# Nanobody variants against a PIN domain protein

The target was a predicted nucleic-acid-binding PIN domain protein from Coriobacteriia.

Target sequence: MPSKKINTIIDETVILRYLLNDNKAQARQARKIIETGIACTYPEIIARVAVCLRDVHRVPRTVIAASLIALLDEVNVPEEAVVRYASRLFGSSPLDYVDCLMVARNTVSGIPFVSFDKPIMKRTFTV

Starting nanobody, numbered sequentially rather than by an antibody scheme: QVQLVESGGGMVQPGGSLRLSCAASGFDFDYSWMSWVRRAPGKGPEWVSYIILGDKLILYADSVKGRFTISRDNAKNTLYLQMNSLKPEDTALYYCARFDLDSPSGAYWGQGTQVTVSS

Modelled complex:
């Protein structure tokens, strides 16, 4: 019978403990999961991490962006190139992270989209 | 109990150097996300440097890049900020901070150490 390695889904609480290293037991557990290479998460969870770091912890956007990009080297995420681009854009603009994801999908994946938000439209194409 | 105590501030002429220390206790220091933040007279807080992911990622504000160096000594539970080529605009109260998910304000702060750069 074939054996397979099952990826473990992690949420924002695990990621935040890993990044902040603020609770000895939980941070250690998060490190073990992430450092084995089996952890996966999703763009919407990355967005929650970004918002928490910005709004609760008042971390500067450039530091958040660098932290998320470093995290993406260790955690599996669908649309990784999109999430990396969104993270860089989040660090260099006033856009919300979800808006950065939509811009990233347009730019990186070539997916046209329509928005009535003029600041977003200026950063995207509709073809 | 989390405790952060900054020291090493003082008066220095432009172009001079200082080394700030932050003695830490009450938490697992080795991998903690820590930073230096400063508050100049009449201004709000300004981040200076971050050290995170077990020292894998070190970041500086553009205004101090190339002049300041953050480091830590895990055996002494001490965070450092080496400040070289000091300018009058570096005059501020310097705080170390440790970021914490469970803190109501999102971080623990020390009392600060004063750095004054003037002729």
């Amino acid at each position: 019978m074939p054996s397979k390695k099952i990826n473990t889904i992690i949420d924002e609480t695990v990621i935040l403990r890993y990044l902040l290293n603020d609770n000895k037991a939980q941070a250690r557990q998060a490190r073990k999961i992430i450092e084995t290479g089996i952890a996966c998460t999703y763009p919407e969870i990355i967005a929650r991490v970004a918002v928490c770091l910005r709004d609760v912890h008042r971390v500067p956007r450039t530091v958040i962006a660098a932290s998320l990009i470093a995290l993406l080297d260790e955690v599996n995420v669908p649309e990784e190139a999109v999430v990396r681009y969104a993270s860089r854009l989040f660090g260099s603009s006033p856009l919300d992270y979800v808006d950065c994801l939509m811009v990233a999908r347009n730019t990186v994946s070539g997916i046209p989209f329509v928005s009535f938000d003029k600041p977003i439209m200026k950063r995207t194409f509709t073809v | 109990q989390v405790q952060l105590v900054e020291s090493g501030g003082g008066m220095v002429q432009p172009g001079g150097s200082l080394r700030l220390s932050c003695a830490a206790s009450g938490f697992d220091f080795d991998y903690s996300w820590m930073s230096w933040v400063r508050r100049a007279p009449g201004k709000g807080p300004e981040w200076v440097s971050y050290i995170i992911l077990g020292d894998k990622l070190i970041l500086y504000a553009d205004s101090v890049k190339g002049r300041f160096t953050i480091s830590r000594d895990n055996a002494k539970n001490t965070l450092y900020l080496q400040m070289n080529s000091l300018k009058p605009e570096d005059t501020a109260l310097y705080y170390c901070a440790r970021f914490d998910l469970d803190s109501p304000s999102g971080a623990y702060w020390g009392q600060g150490t004063q750095v004054t750069v003037s002729s």

All structures and effects on binding are a prediction model's estimates, presumably reasonable but not measured.

1. S32Y, in CDR1, lowered predicted affinity relative to the starting design, which remained the parent. The mutation replaced a small polar side chain with a bulky aromatic one. Neither design could be placed reliably on the target, so contacts could not explain the decline.

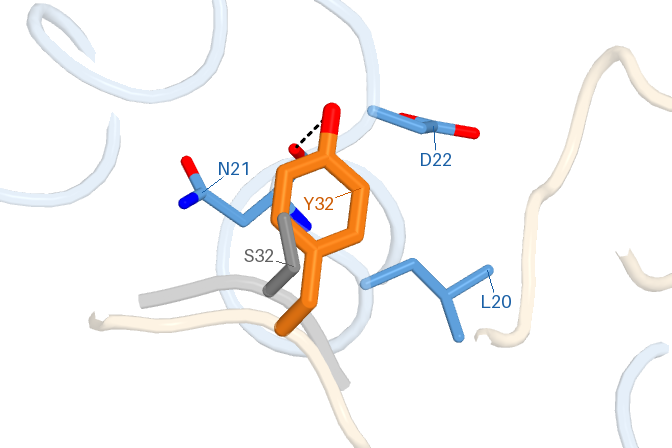
S32Y near target L20, N21 and D22, with the old side chain in gray, the new one in orange and target residues in blue. The close-ups each come from a single predicted structure, whose polar contacts are dashed; the text goes by what most predictions agree on, which may be fewer bonds.

2. D102K, in CDR3, left predicted affinity about the same and was not kept. The charge was reversed, but the lysine made no consistent contact with the target, and the parent's pose was too uncertain for comparison.

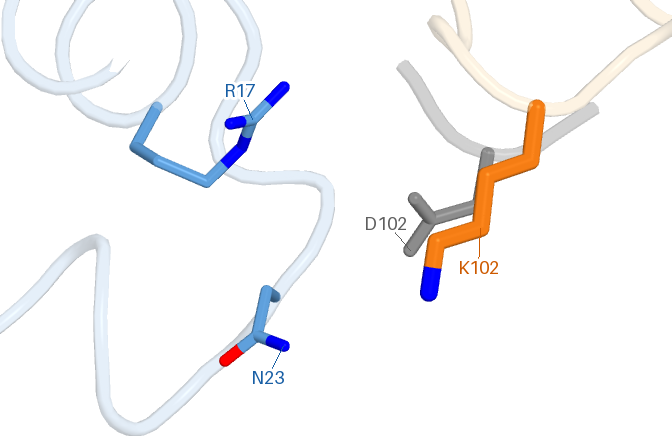
D102K with target R17 and N23.

3. With F99L, in CDR3, predicted affinity was far higher, and this variant became the parent. Whereas the phenylalanine design had no dependable pose, the leucine lay against target L20 and H57. A smaller, branched side chain may fit between these helical residues better than a rigid ring while still burying nonpolar surface.

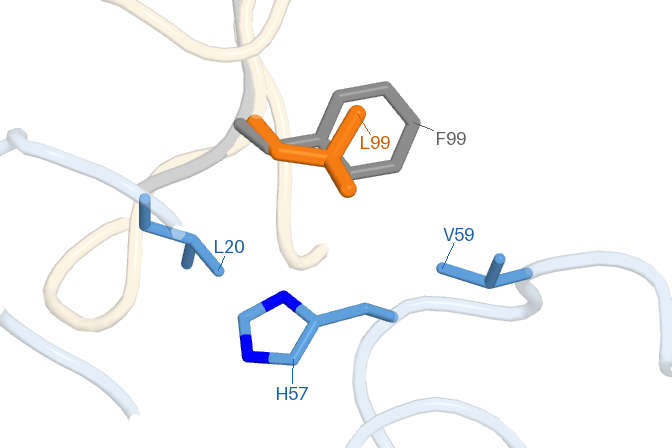
F99L with target L20, H57 and V59.

4. R98Y, in CDR3, gave far lower predicted affinity and was discarded. The arginine had rested against target loop residue D22, which the tyrosine only grazed. Binder W33 also lost contact with target S67, and binder D100 with target D22, although binder D28 reached target K24. A long, positive side chain probably suits the acidic D22 better than a neutral ring does.

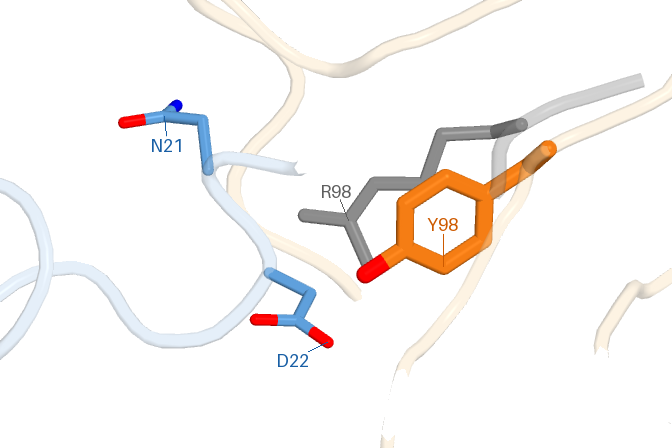
R98Y with target N21 and D22.

5. Predicted affinity was lower with L53I, in CDR2, so the leucine stayed. It had touched target Y18 and L19, whereas the isoleucine reached only L19. Binder W33 and L57 also parted from target S67. Branching closer to the backbone may have shortened the side chain's reach and shifted the neighbouring packing.

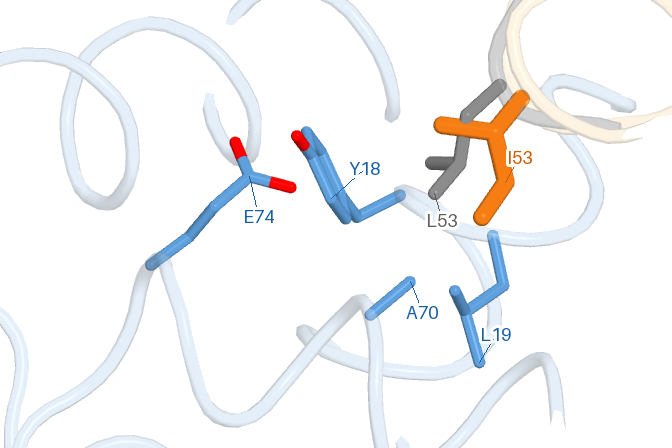
Binder mutation L53I with target Y18, L19, A70 and E74.

6. W33F, in CDR1, raised predicted affinity and was carried forward. The phenylalanine kept the tryptophan's contacts with target L19, L20 and V59, along with the main-chain hydrogen bond to L20, but gave up those with target L53 and S67. Binder R98 gained a hydrogen bond to the backbone of target N21. The smaller ring may have let the surrounding loops settle more comfortably around this hydrophobic patch.

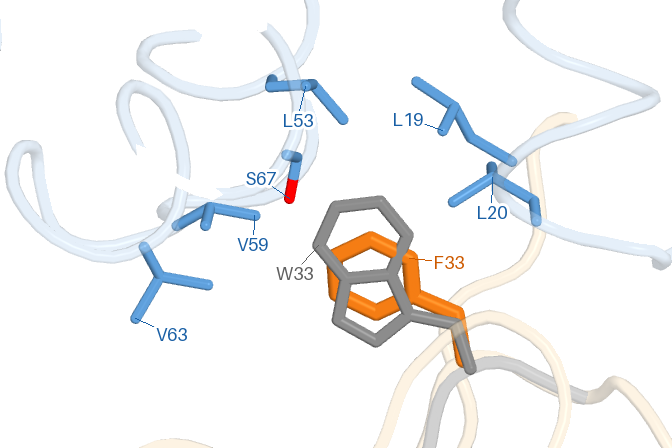
W33F with target L19, L20, L53, V59, V63 and S67.

7. Y50R in CDR2 and G106T in CDR3 together made predicted affinity far lower, and neither was kept. In the parent, Y50 lay against target P60 and V63, and the G106 backbone hydrogen-bonded to target H57. The variant had no reliable placement. A charge on that nonpolar surface, a branched side chain in place of glycine, or both could have been responsible.

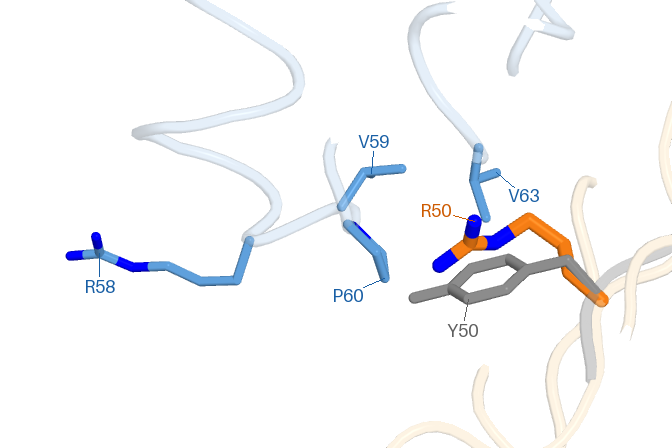
Y50R, with the variant laid onto the parent's pose, beside target R58, V59, P60 and V63.

8. D102E, in CDR3, made no appreciable difference to predicted affinity, and the parent was retained. Both acids formed a salt bridge with target R17, and the longer glutamate also avoided the aspartate's close approach to the negative target D22. Relieving that repulsion apparently mattered little at this position.

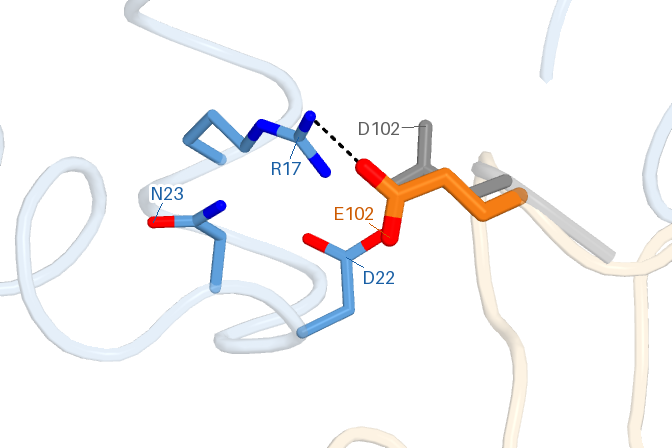
D102E with target R17, D22 and N23.

9. Predicted affinity fell sharply with G106R, in CDR3, which was dropped. The glycine's backbone hydrogen bond to target H57 disappeared, and the arginine found no stable partner. Binder R98 also lost its bond to target N21. A new salt bridge from binder K56 to target E35 and the separation of binder D102 from target D22 did not compensate. The loop may need glycine's small size or backbone freedom to approach the target here.

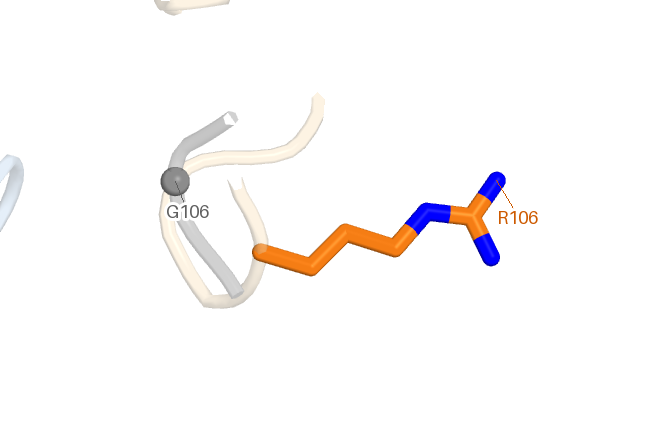
G106R, with the parent laid onto the variant's pose and no target residue close enough to be drawn.

10. The CDR3 pair R98K and G106Q had far lower predicted affinity than the parent and was not adopted. Lysine preserved the charge, but it lacked the arginine's hydrogen bond to the target N21 backbone and scarcely reached target D22. Glutamine lost the glycine's bond to target H57. Contacts of binder Y31 with target R31 and binder L101 with target D22 also disappeared. Either mutation could have caused the drop, since single changes at each position had already been costly.

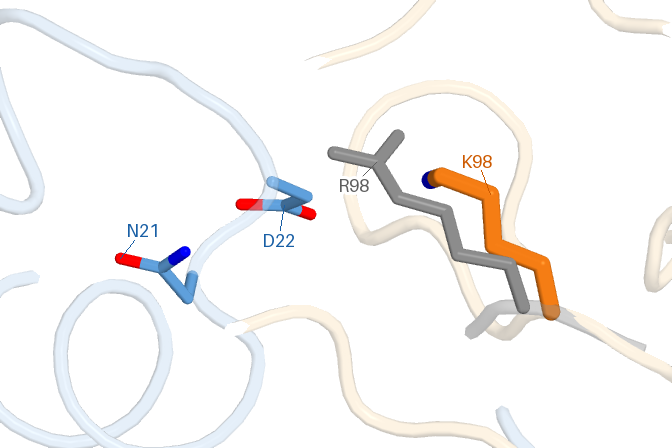
R98K with target N21 and D22.

11. D28E, in CDR1, left predicted affinity essentially unchanged and was not kept. The aspartate's backbone hydrogen bond to target N21 gave way to packing and a salt bridge between the glutamate and target K24. The backbone of binder D30 bonded to N21 instead, while binder R98 lost its bond there and binder Y31 left target R31. The gains and losses plausibly cancelled.

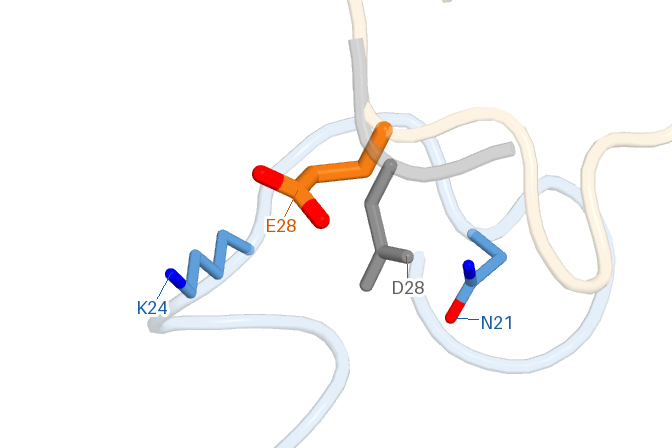
D28E with target N21 and K24.

12. D100S, in CDR3, yielded higher predicted affinity and a new parent. The aspartate had pressed a negative charge against the likewise negative target D22. The serine stayed in contact and formed a hydrogen bond with it, although binder L101 no longer packed against that residue. Replacing a repelling charge with a neutral hydroxyl was the likely benefit.

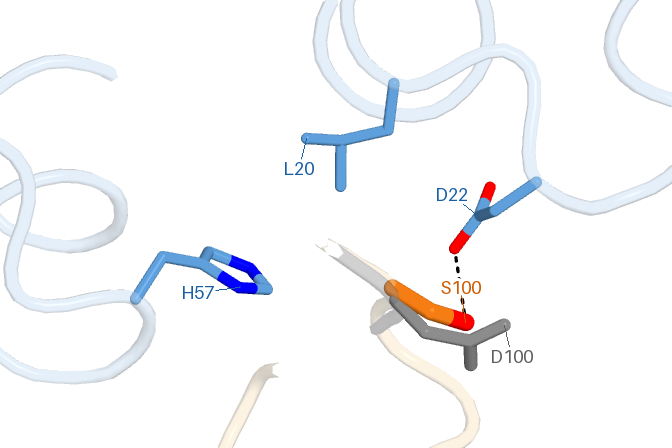
D100S with target L20, D22 and H57.

13. Combining D30E in CDR1 with L101A in CDR3 raised predicted affinity, and both were carried forward. D30 had made no persistent contact, whereas E30 hydrogen-bonded through its backbone to target N21, and binder D28 also gained hydrogen bonds to N21. The alanine kept the backbone bond to target D22 but shed the leucine's contacts with target L16, R17, L20 and H57. Binder S100 lost its hold on target D22, and binder D102 its salt bridge with target R17. Closer CDR1 engagement may have outweighed these losses, but neither mutation was tested alone.

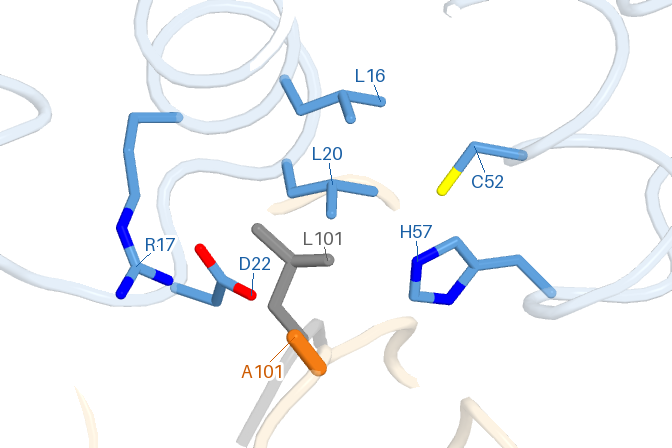
L101A with target L16, R17, L20, D22, C52 and H57.

14. For K56W in CDR2 with A101Q in CDR3, predicted affinity was lower, and the parent stood. The tryptophan traded the lysine's salt bridge with target E35 for contact with target A70. The glutamine kept the backbone bond to target D22, added a side-chain bond to it and touched target L20, while binder D28 lost contact with target K24. The missing salt bridge may have cost more than the new contacts returned, though the two effects could not be separated.

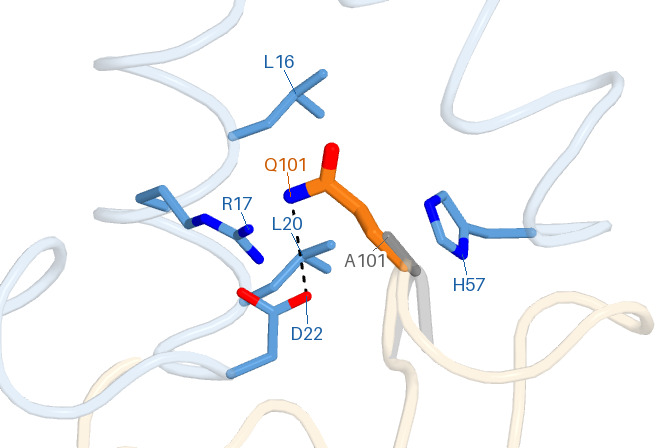
A101Q with target L16, R17, L20, D22 and H57.

15. L53V in CDR2 plus G106V in CDR3 greatly lowered predicted affinity, and both were discarded. The parent's L53 had contacted target Y18 and L19, and its G106 backbone had bonded to target H57, but the variant could not be positioned with confidence. Shorter reach at binder position 53 and loss of the glycine were both plausible causes, in line with L53I and G106R.

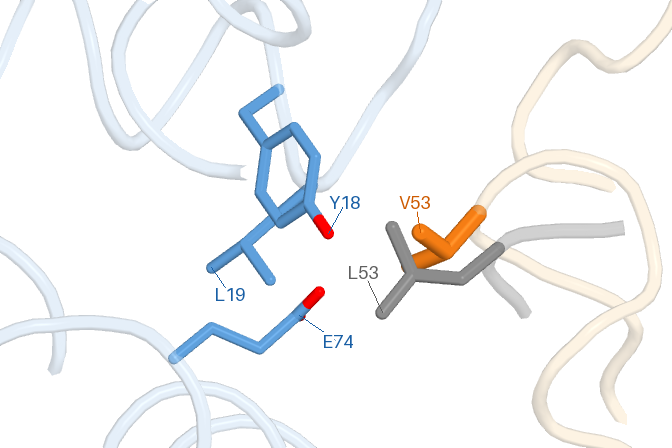
Binder mutation L53V with target Y18, L19 and E74.

16. With Y31W, in CDR1, predicted affinity stayed about level, and the tyrosine was retained. Both rings lay against target N21 and R31, suggesting that the larger one had little more useful surface to cover.

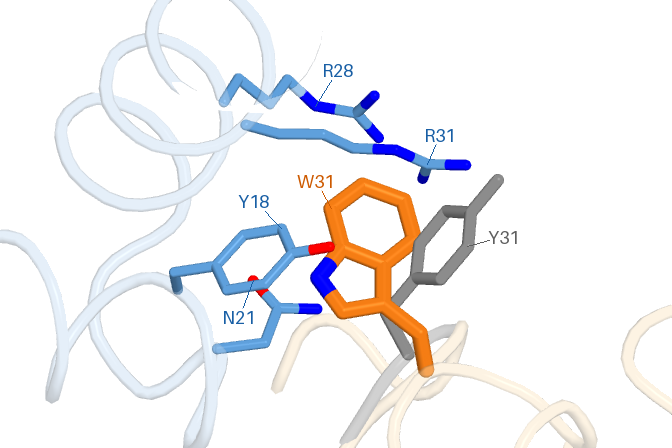
Y31W with target Y18, N21, R28 and R31.

The best design was variant 13, which carried D30E, W33F, F99L, D100S and L101A. Its predicted affinity was far higher than that of the starting design, and its interface was modelled with confidence.

Final sequence: QVQLVESGGGMVQPGGSLRLSCAASGFDFEYSFMSWVRRAPGKGPEWVSYIILGDKLILYADSVKGRFTISRDNAKNTLYLQMNSLKPEDTALYYCARLSADSPSGAYWGQGTQVTVSS

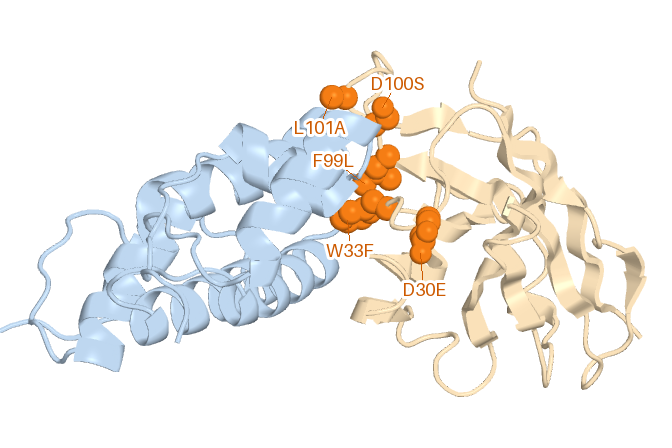
The whole final complex, with the target in pale blue, the binder in pale orange and the side chains that differ from the start as orange spheres.

Overall, the predictions favored well-fitted hydrophobic side chains against target Y18, L19, L20, H57 and V59. On the binder, this meant leucine over phenylalanine at 99, phenylalanine over tryptophan at 33, and leucine over isoleucine at 53. Binder W47, Y50, L57 and L59 covered the adjoining target surface of P60, V63, A66 and S67, although none was varied alone.

At the target's N21–D22 loop, the predictions favored hydrogen-bonding partners: arginine at binder position 98, neutral serine rather than aspartate at 100, and backbone bonds from 28, 30 and 101, with E30 and A101 supported only as a pair. They also favored glycine at binder position 106, beside target H57, and less certainly lysine at 56, opposite target E35. The substitutions tried at binder positions 28, 31 and 102 made little difference. The changes most worth avoiding were replacements of binder R98 or G106, since every variant containing one had far lower predicted affinity.